The starting design was a 94-residue helical minibinder, modelled against a carboxymuconolactone decarboxylase family protein from Staphylococcus. It sat with its third helix laid across two target helices, while its second and fourth helices touched the edges of the site. All the structures and effects that follow are predictions from a computer model, and real binding may differ.

Target sequence: MAIVELSDKGHTPYDRILGHVPKIYENWIALGDVLKKEEFLSAELKEEIRKMLAQNNNCLYCKAKGRPEKKFIDDKSIICIGFVDVFITQKGIMPKSSIELLKENLTEQEMVELFVYITFTNCQHQFGSLMSLQPEDGQ

Starting binder sequence: MKEILFKMFEIILKSKNGEEAVEKLEKYKDEEFENSDFSDELIDKAYDFIFDKQFMRGMFIKKLIKKSDDDDEEVKELLKNEDNELNDFLKELQ

Co-folded model of the target and the binder:
Amino acid sequence: MAIVELSDKGHTPYDRILGHVPKIYENWIALGDVLKKEEFLSAELKEEIRKMLAQNNNCLYCKAKGRPEKKFIDDKSIICIGFVDVFITQKGIMPKSSIELLKENLTEQEMVELFVYITFTNCQHQFGSLMSLQPEDGQ
Amino acid sequence: MKEILFKMFEIILKSKNGEEAVEKLEKYKDEEFENSDFSDELIDKAYDFIFDKQFMRGMFIKKLIKKSDDDDEEVKELLKNEDNELNDFLKELQ
């Protein structure tokens, strides 16, 4: 049972809860749209990270039955995906050396984008959880 | 099966990059498939476990080891956690 009724602004039940506060909804969606697109990190890499954070599992196994896909075995992908994997496993507590590894292999822009993506994705999950979202029928 | 899984993880830690790691793991799988007493299904499960659970994290840990000295306790803890995960998988196979 949802904690609040769904507003008439938005498309999904999640959006319609945000729609109670239209300015927040608009900026939340705008930030999400920016983060989905390739900026400094590829959209494909970020989508894999999103799946990892949402499901608490490694999504590489879906693509690498037998072996990983070539697009995810380059050094940058390994560093980003491996960092996220450790982040999940250590419940947000990272070895100091892992931060230094990121700094040596990513630009500051890539590192900031990665951290914003991780934190905003988790923020989205926590919001949905706090709101106890229930599906509404189509109206 | 334990020795196979540890050898596969060792390949990850000792490979120069992701491409070499994949190449060596596939070669190792082919050799174990041809020469082992284990069923094809069990070999496939071990290979899938390595790629699904340990490959990317193992490659990341390898890069941390290269950056860190041998006494980095945080890296040692990550390796211990990998070993624990591998042992848990072995229990599921039994």
């Amino acid at each position: 049972m949802a904690i609040v009724e769904l507003s008439d602004k938005g498309h999904t039940p999640y959006d319609r809860i945000l729609g109670h506060v239209p300015k927040i909804y608009e900026n939340w969606i705008a930030l999400g749209d920016v983060l989905k697109k390739e900026e400094f990190l590829s959209a494909e890499l970020k989508e894999e990270i999103r799946k990892m954070l949402a499901q608490n599992n490694n999504c590489l196994y879906c693509k690498a039955k037998g072996r990983p896909e070539k697009k995810f075995i380059d050094d940058k992908s390994i560093i980003c995906i491996g960092f996220v994997d450790v982040f999940i496993t250590q419940k947000g507590i990272m070895p100091k050396s892992s931060i230094e590894l990121l700094k040596e292999n990513l630009t500051e822009q890539e590192m900031v984008e990665l951290f914003v993506y991780i934190t905003f994705t988790n923020c989205q999950h926590q919001f949905g959880s706090l709101m106890s979202l229930q599906p509404e029928d189509g109206q | 099966m334990k020795e196979i899984l540890f050898k596969m993880f060792e390949i990850i830690l000792k490979s120069k990059n992701g491409e070499e790691a994949v190449e060596k793991l596939e070669k190792y799988k082919d050799e174990e498939f041809e020469n082992s007493d284990f069923s094809d299904e069990l070999i496939d499960k071990a290979y899938d476990f390595i790629f699904d659970k340990q490959f990317m994290r193992g490659m990341f840990i390898k890069k941390l080891i290269k950056k860190s000295d041998d006494d980095d306790e945080e890296v040692k803890e990550l390796l211990k956690n990998e070993d624990n995960e591998l042992n848990d998988f072995l229990k599921e196979l039994q």

In the middle of the interface, the binder's Phe60 rested among the target's Ile79, Gly82, Phe83, Val86, Ser98 and Leu101, with binder Met56, Met59 and Leu64 covering neighboring surface. Around them, binder Arg57, Lys63 and Lys67 formed salt bridges with the target's Asp85, Asp75 and Glu104, respectively. Each variant was made from the best design up to that point, which I'll call the working design, and compared with it.

F38Y was expected to make little difference. Position 38 lay in a binder loop, and neither phenylalanine nor tyrosine made steady contact with the target, so the added hydroxyl had no partner across the interface. Phe38 stayed.

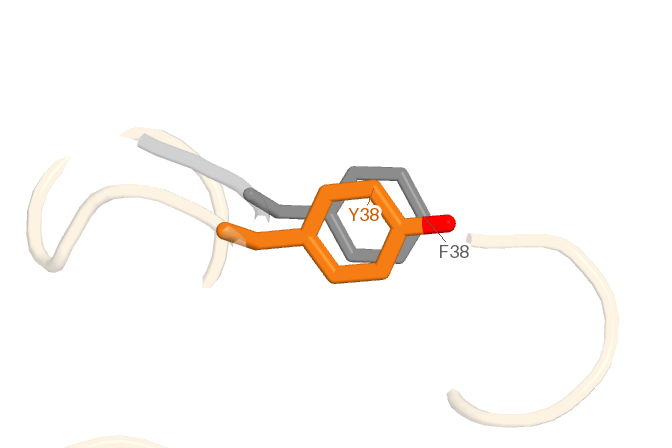
The F38Y site, with no target residue near enough to draw; in the close-ups the old side chain is gray, the new one orange and target residues blue. Each close-up shows one of several predicted models, with close polar atoms joined by dashes; the text follows the consensus of the predictions, so the two can differ.

K67L, on helix 3, was expected to help. Lysine had lain against the target's Glu100, Leu101 and Glu104, pairing its charge with Glu104. Leucine gave up Glu104 but still packed against Glu100 and Leu101. A compact nonpolar side chain may cover Leu101 better than a flexible lysine, and an exposed salt bridge is often worth little because water competes for both partners. This variant became the working design.

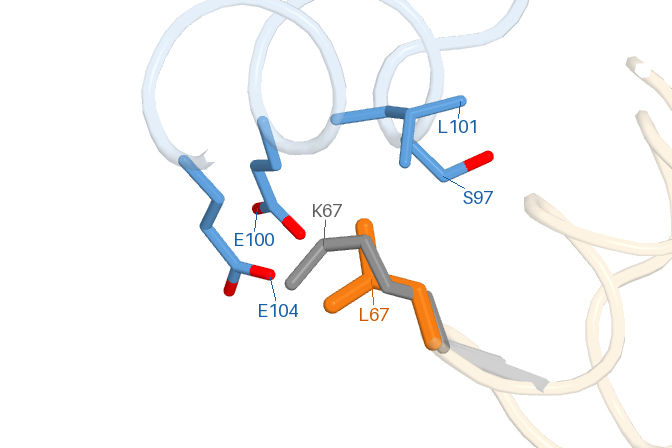
K67L beside the target's Ser97, Glu100, Leu101 and Glu104.

The triple substitution F51W/R57K/D69G was also expected to help. On helix 3, Trp51 covered the same target loop residues as phenylalanine had, Gly66, Arg67 and Pro68, but with a broader ring. Lys57 still lay against the target's Asp85 and Val86, and had a hydrogen bond to Thr89 in place of the arginine's salt bridge to Asp85. Position 69, in a binder loop, had no steady target contact before or after.

Elsewhere, binder Asn81 gained a hydrogen bond to the target's Gln90, and binder Leu78 came away from Val86. Because the substitutions arrived together, none can be given the credit alone. All three were carried forward.

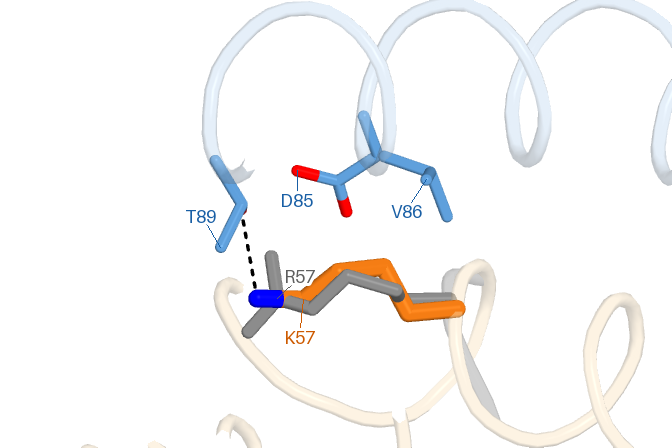
R57K with the target's Asp85, Val86 and Thr89.

K45M was expected to hurt badly. Lys45, on helix 3, had no steady target contact, whereas methionine reached the target's Tyr61. Other contacts appeared too, including salt bridges from binder Glu26 to target Arg67 and from binder Lys57 to target Asp85, while binder Val22 lost the target's Pro68. These changes do not explain so large a setback, and they show that added contacts need not mean a better design. The substitution was dropped.

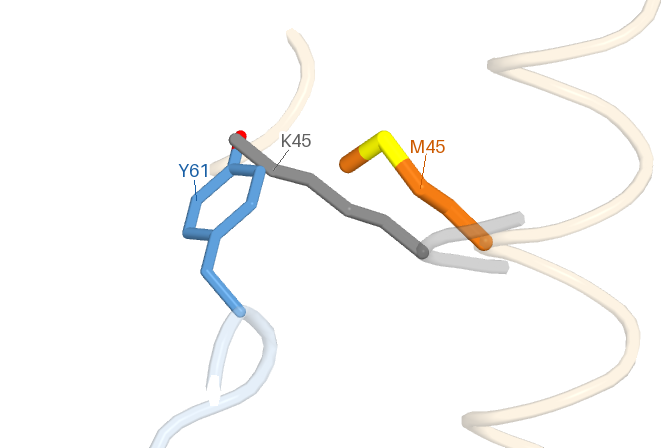
K45M and the target's Tyr61.

K45Y was expected to hurt as well, though less severely. Tyrosine, like lysine, made no steady contact with the target, so again the interface offered no explanation. Both replacements removed a positive charge and added hydrophobic surface, which suggests that lysine might serve the binder's own fold or surface. The working design kept Lys45.

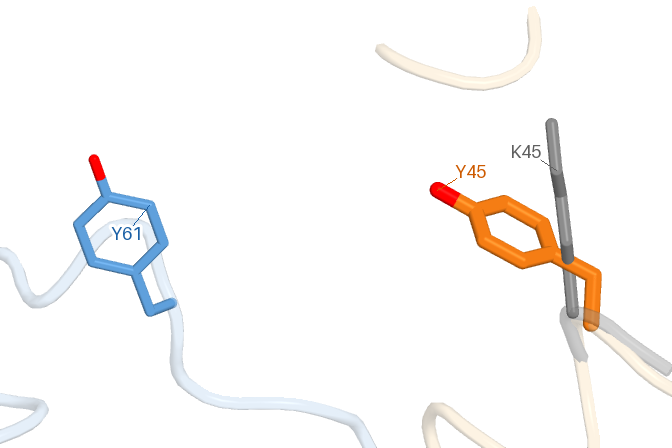
K45Y shown with the target's Tyr61.

Reversing a charge on helix 2 with E19K was expected neither to help nor to hurt. Both side chains only grazed the target's Ile73. Some packing was reshuffled: binder Phe55 moved from the target's Pro68 to Ile73, Leu78 regained Val86, Val22 lost Pro68 and Trp51 lost Gly66. With no charged partner in steady contact, the sign of the charge at position 19 seemed unimportant, and glutamate was retained.

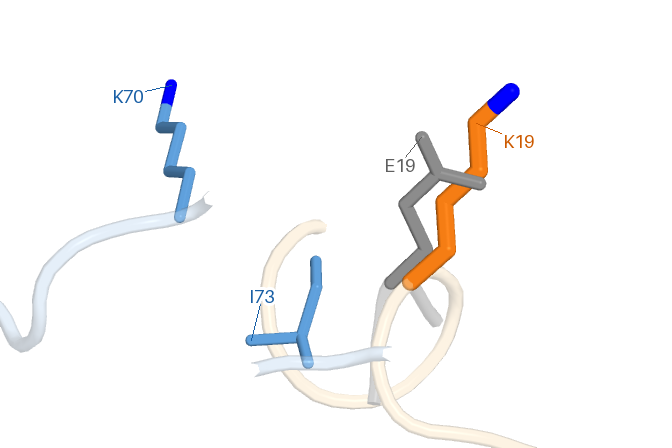
E19K near the target's Lys70 and Ile73.

L78F, on helix 4, was expected to hurt. Leucine had packed against the target's Gln90 and Pro95, and phenylalanine kept Gln90 but exchanged Pro95 for Val86. Binder Lys57 also lost its hydrogen bond to target Thr89, and binder Leu64 and Met56 lost Ser98 and Pro68, respectively. New contacts from binder Glu26 to Arg67 and Glu74 to Ser97 evidently did not compensate. The larger, rigid ring may have disturbed the seating of helix 3, so Leu78 remained.

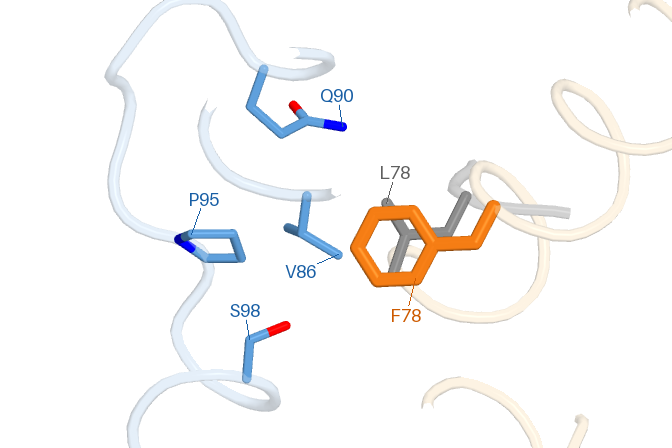
L78F among the target's Val86, Gln90, Pro95 and Ser98.

For D52E/K53R/E74Y, the expectation was that the combination would hurt. On helix 3, Asp52 had only brushed the target's Ala64 and Lys65, while the longer glutamate packed on Lys65 and the residue made a backbone hydrogen bond with the target's Lys63. Binder Lys53 had rested on target Leu60, but arginine made only glancing contact with Leu60 and Asp85. On helix 4, Tyr74 kept the packing on target Pro95 but lost the glutamate's hydrogen bond to the Lys96 backbone.

The binder's Lys57 again lost Thr89, with Leu64 losing Ser98 and Val22 losing Pro68. The missing hydrogen bonds are plausible culprits, but the blame cannot be assigned to any one substitution. None was kept.

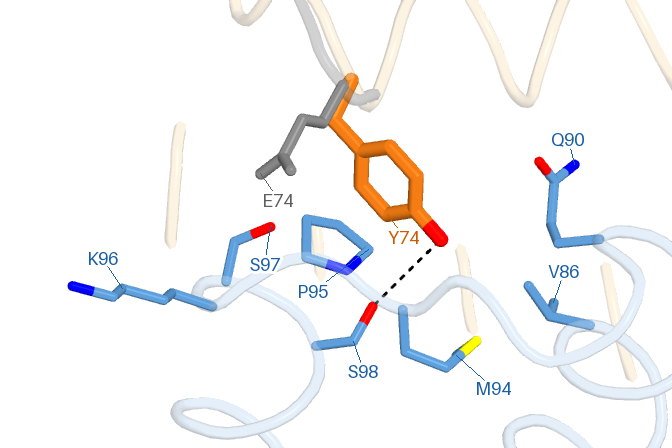
E74Y with nearby target residues, including Gln90, Pro95, Lys96 and Ser97.

D52P/E74Q/L78R was expected to hurt a great deal. The model could not place this binder reliably, so there were no new contacts to interpret. Proline at position 52 could have strained helix 3, since it cannot donate a backbone hydrogen bond. Gln74 removed the charge from the side chain that had bonded to the target's Lys96 backbone, and Arg78 put a charge where leucine had covered target Pro95. Any of these might have contributed, and the variant was set aside.

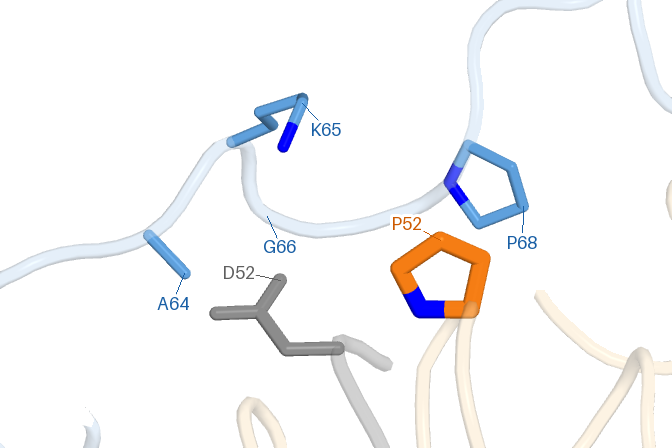
D52P, with the variant overlaid on the working design's pose, beside the target's Ala64, Lys65, Gly66 and Pro68.

With W51Y, the expected effect was roughly neutral. Tyrosine lay on the target's Gly66, Arg67 and Pro68, just as tryptophan and phenylalanine had. Nearby, binder Glu26 picked up Arg67, while Val22 lost Ile73 and Met56 lost Pro68. This stretch of target loop appeared to accept a flat aromatic face without much preference between tyrosine and tryptophan. Trp51 was left in place.

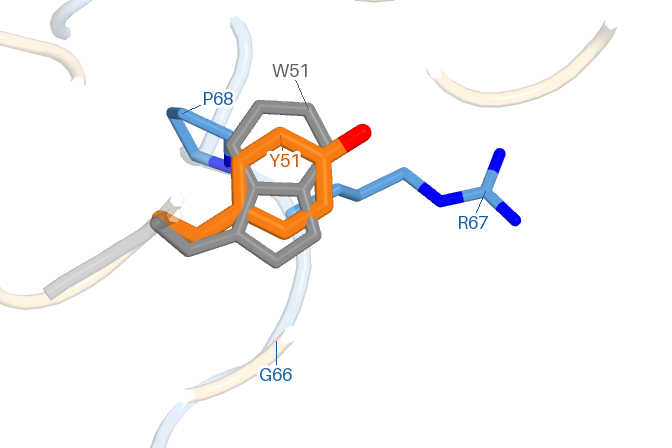
W51Y against the target's Gly66, Arg67 and Pro68.

F55Y, one turn further along helix 3, was expected to hurt severely. Phenylalanine had packed on the target's Pro68. Tyrosine instead hydrogen-bonded to the backbone of target Phe72, and the binder shifted its position. Binder Trp51 left Gly66 and Arg67 for Lys71, Val22 lost Pro68, and salt bridges formed from binder Asp52 to Lys71 and from Lys57 to Asp85. One reading is that the hydroxyl could be accommodated only at the expense of the existing fit along the loop. The working design kept Phe55.

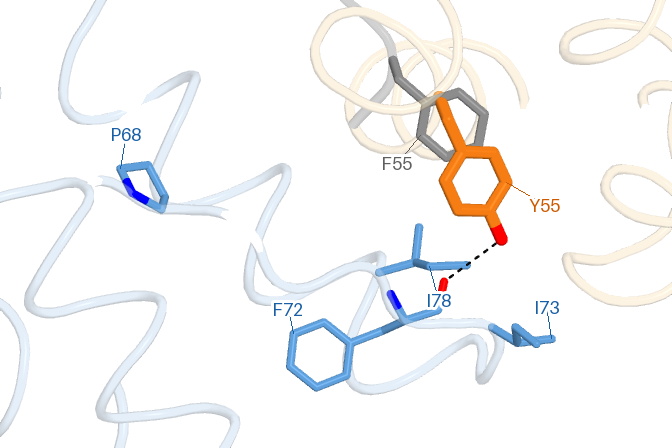
F55Y with the target's Pro68, Phe72, Ile73 and Ile78.

D52F, too, was expected to do serious harm. Where aspartate had lightly touched the target's Ala64 and Lys65, phenylalanine packed on Glu69 and Lys70, and the binder again moved. Its Val22 lost Pro68 and Ile73, and its Trp51 lost Gly66 while gaining Lys71. A new salt bridge from binder Lys53 to Asp85 and renewed packing of Leu78 on Val86 did not rescue it.

The space beside the loop may suit only a short polar side chain. That would fit the glutamate and proline variants too, although those carried other substitutions. Asp52 stayed.

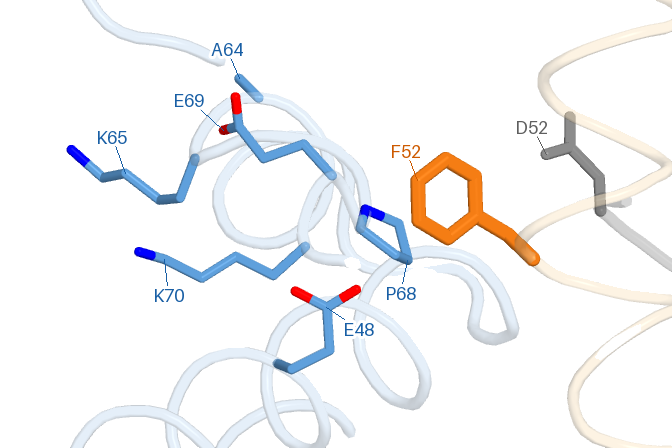
D52F and surrounding target residues, including Ala64, Lys65, Glu69 and Lys70.

M56Y, also on helix 3, was expected to help. Methionine had packed against the target's Pro68, Phe72, Ile78 and Ile81. Tyrosine kept Pro68, Ile78 and Ile81, and replaced the packing on Phe72 with a hydrogen bond to that residue's backbone. Binder Asp52 now hydrogen-bonded to the backbone of target Lys65 and Gly66, and binder Glu26 packed on Arg67.

Tyr55 had reached the backbone of the same target residue, but with a shift of the whole binder. From position 56, the ring could apparently fill the hydrophobic space and present its hydroxyl without that cost. This became the new working design.

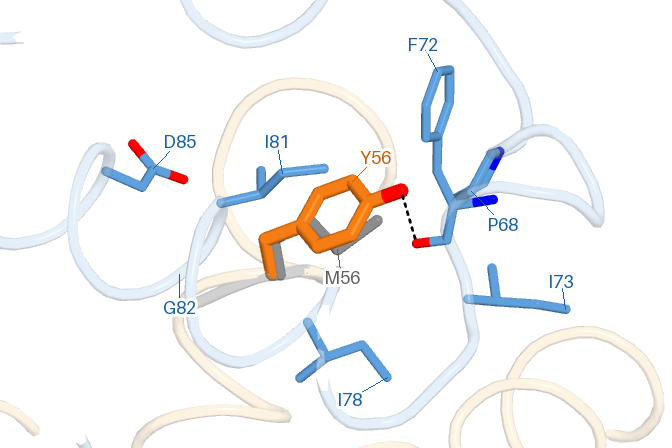
M56Y among target residues including Pro68, Phe72, Ile78 and Ile81.

Trimming a helix 3 side chain with K63A was expected to leave things about the same. The binder's Lys63 had formed a salt bridge with target Asp75 and lain across Ile78, Ile79 and Leu101, whereas alanine touched only Leu101. Those lysine contacts seemed to add little overall, or perhaps alanine's preference for helices offset their loss. With no clear gain, the lysine was retained.

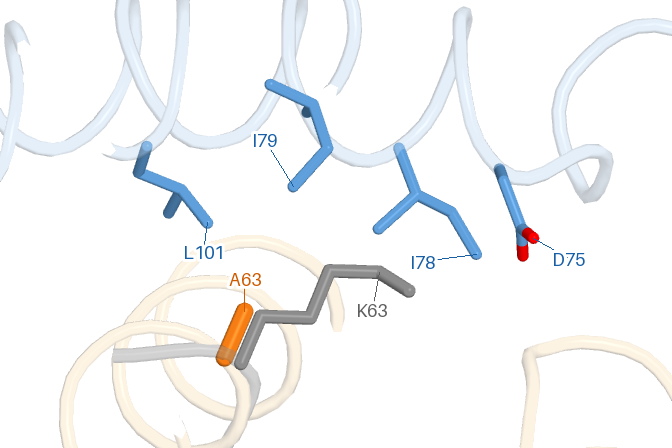
K63A with the target's Asp75, Ile78, Ile79 and Leu101.

Y56R was expected to hurt greatly. Arginine formed a salt bridge with the target's Glu48 and still touched Ile81, but it gave up Pro68, Ile78 and the hydrogen bond to the Phe72 backbone. Along the target loop, binder Val22 and Glu26 lost Arg67, and Trp51 lost Gly66. A charged group was probably a poor match for a largely nonpolar site that had accepted both methionine and tyrosine, even with an acidic partner within reach. Tyr56 was kept.

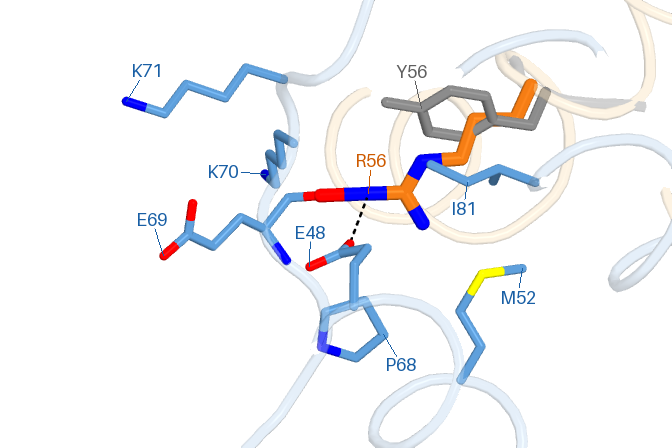
Y56R with nearby target residues, including Glu48, Pro68 and Ile81.

M59R was expected to hurt. This helix 3 position packed against the target's Ile78 with either side chain, so the contacts alone did not explain the result. Arginine may have placed a charge next to hydrophobic surface without gaining a partner for it. Met59 remained.

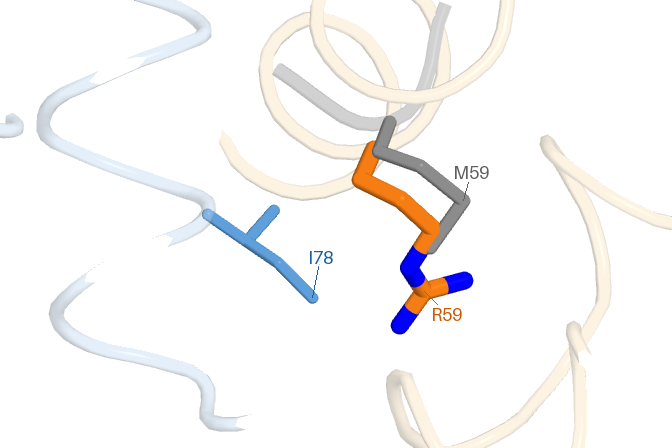
M59R beside the target's Ile78.

The best design overall was therefore the one reached with M56Y, carrying F51W/M56Y/R57K/K67L/D69G relative to the start. It was predicted to be far better than the starting design, and its interface was modelled with confidence.

Final binder sequence: MKEILFKMFEIILKSKNGEEAVEKLEKYKDEEFENSDFSDELIDKAYDFIWDKQFYKGMFIKKLIKLSGDDDEEVKELLKNEDNELNDFLKELQ

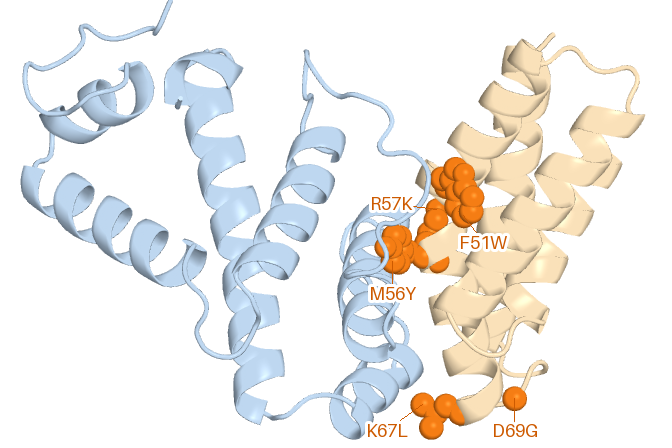
The whole final complex, with the target in pale blue, the binder in pale orange and the side chains that differ from the start as orange spheres.

For this target, the predictions favored a helix with a hydrophobic face along the surface formed by the target's Ile78, Ile79, Ile81, Val86 and Leu101. Binder Phe60 and Leu64 sat at its center, although neither was varied. Around them, the preferred side chains were methionine over arginine at 59, leucine over lysine at 67, and tyrosine at 56, where it combined nonpolar packing with a hydrogen bond to the target's Phe72 backbone.

Against the target loop from Ala64 to Ile73, the predictions favored an aromatic ring at binder position 51, a short aspartate at 52 to meet the backbone, and phenylalanine without a hydroxyl at 55. At the other edge, they favored leucine at 78, in a design where binder Lys57, Glu74 and Asn81 hydrogen-bonded to the target's Thr89, Lys96 backbone and Gln90. Positions 19, 38 and 63 tolerated the substitutions tried.

The predictions argued against arginine at 56 or 59, a bulky ring at 52 or 78, tyrosine at 55, and hydrophobic replacements for Lys45. They also gave little reason to chase salt bridges, since the design could spare those to the target's Glu104 and Asp75, and several of the poorest variants gained new ones.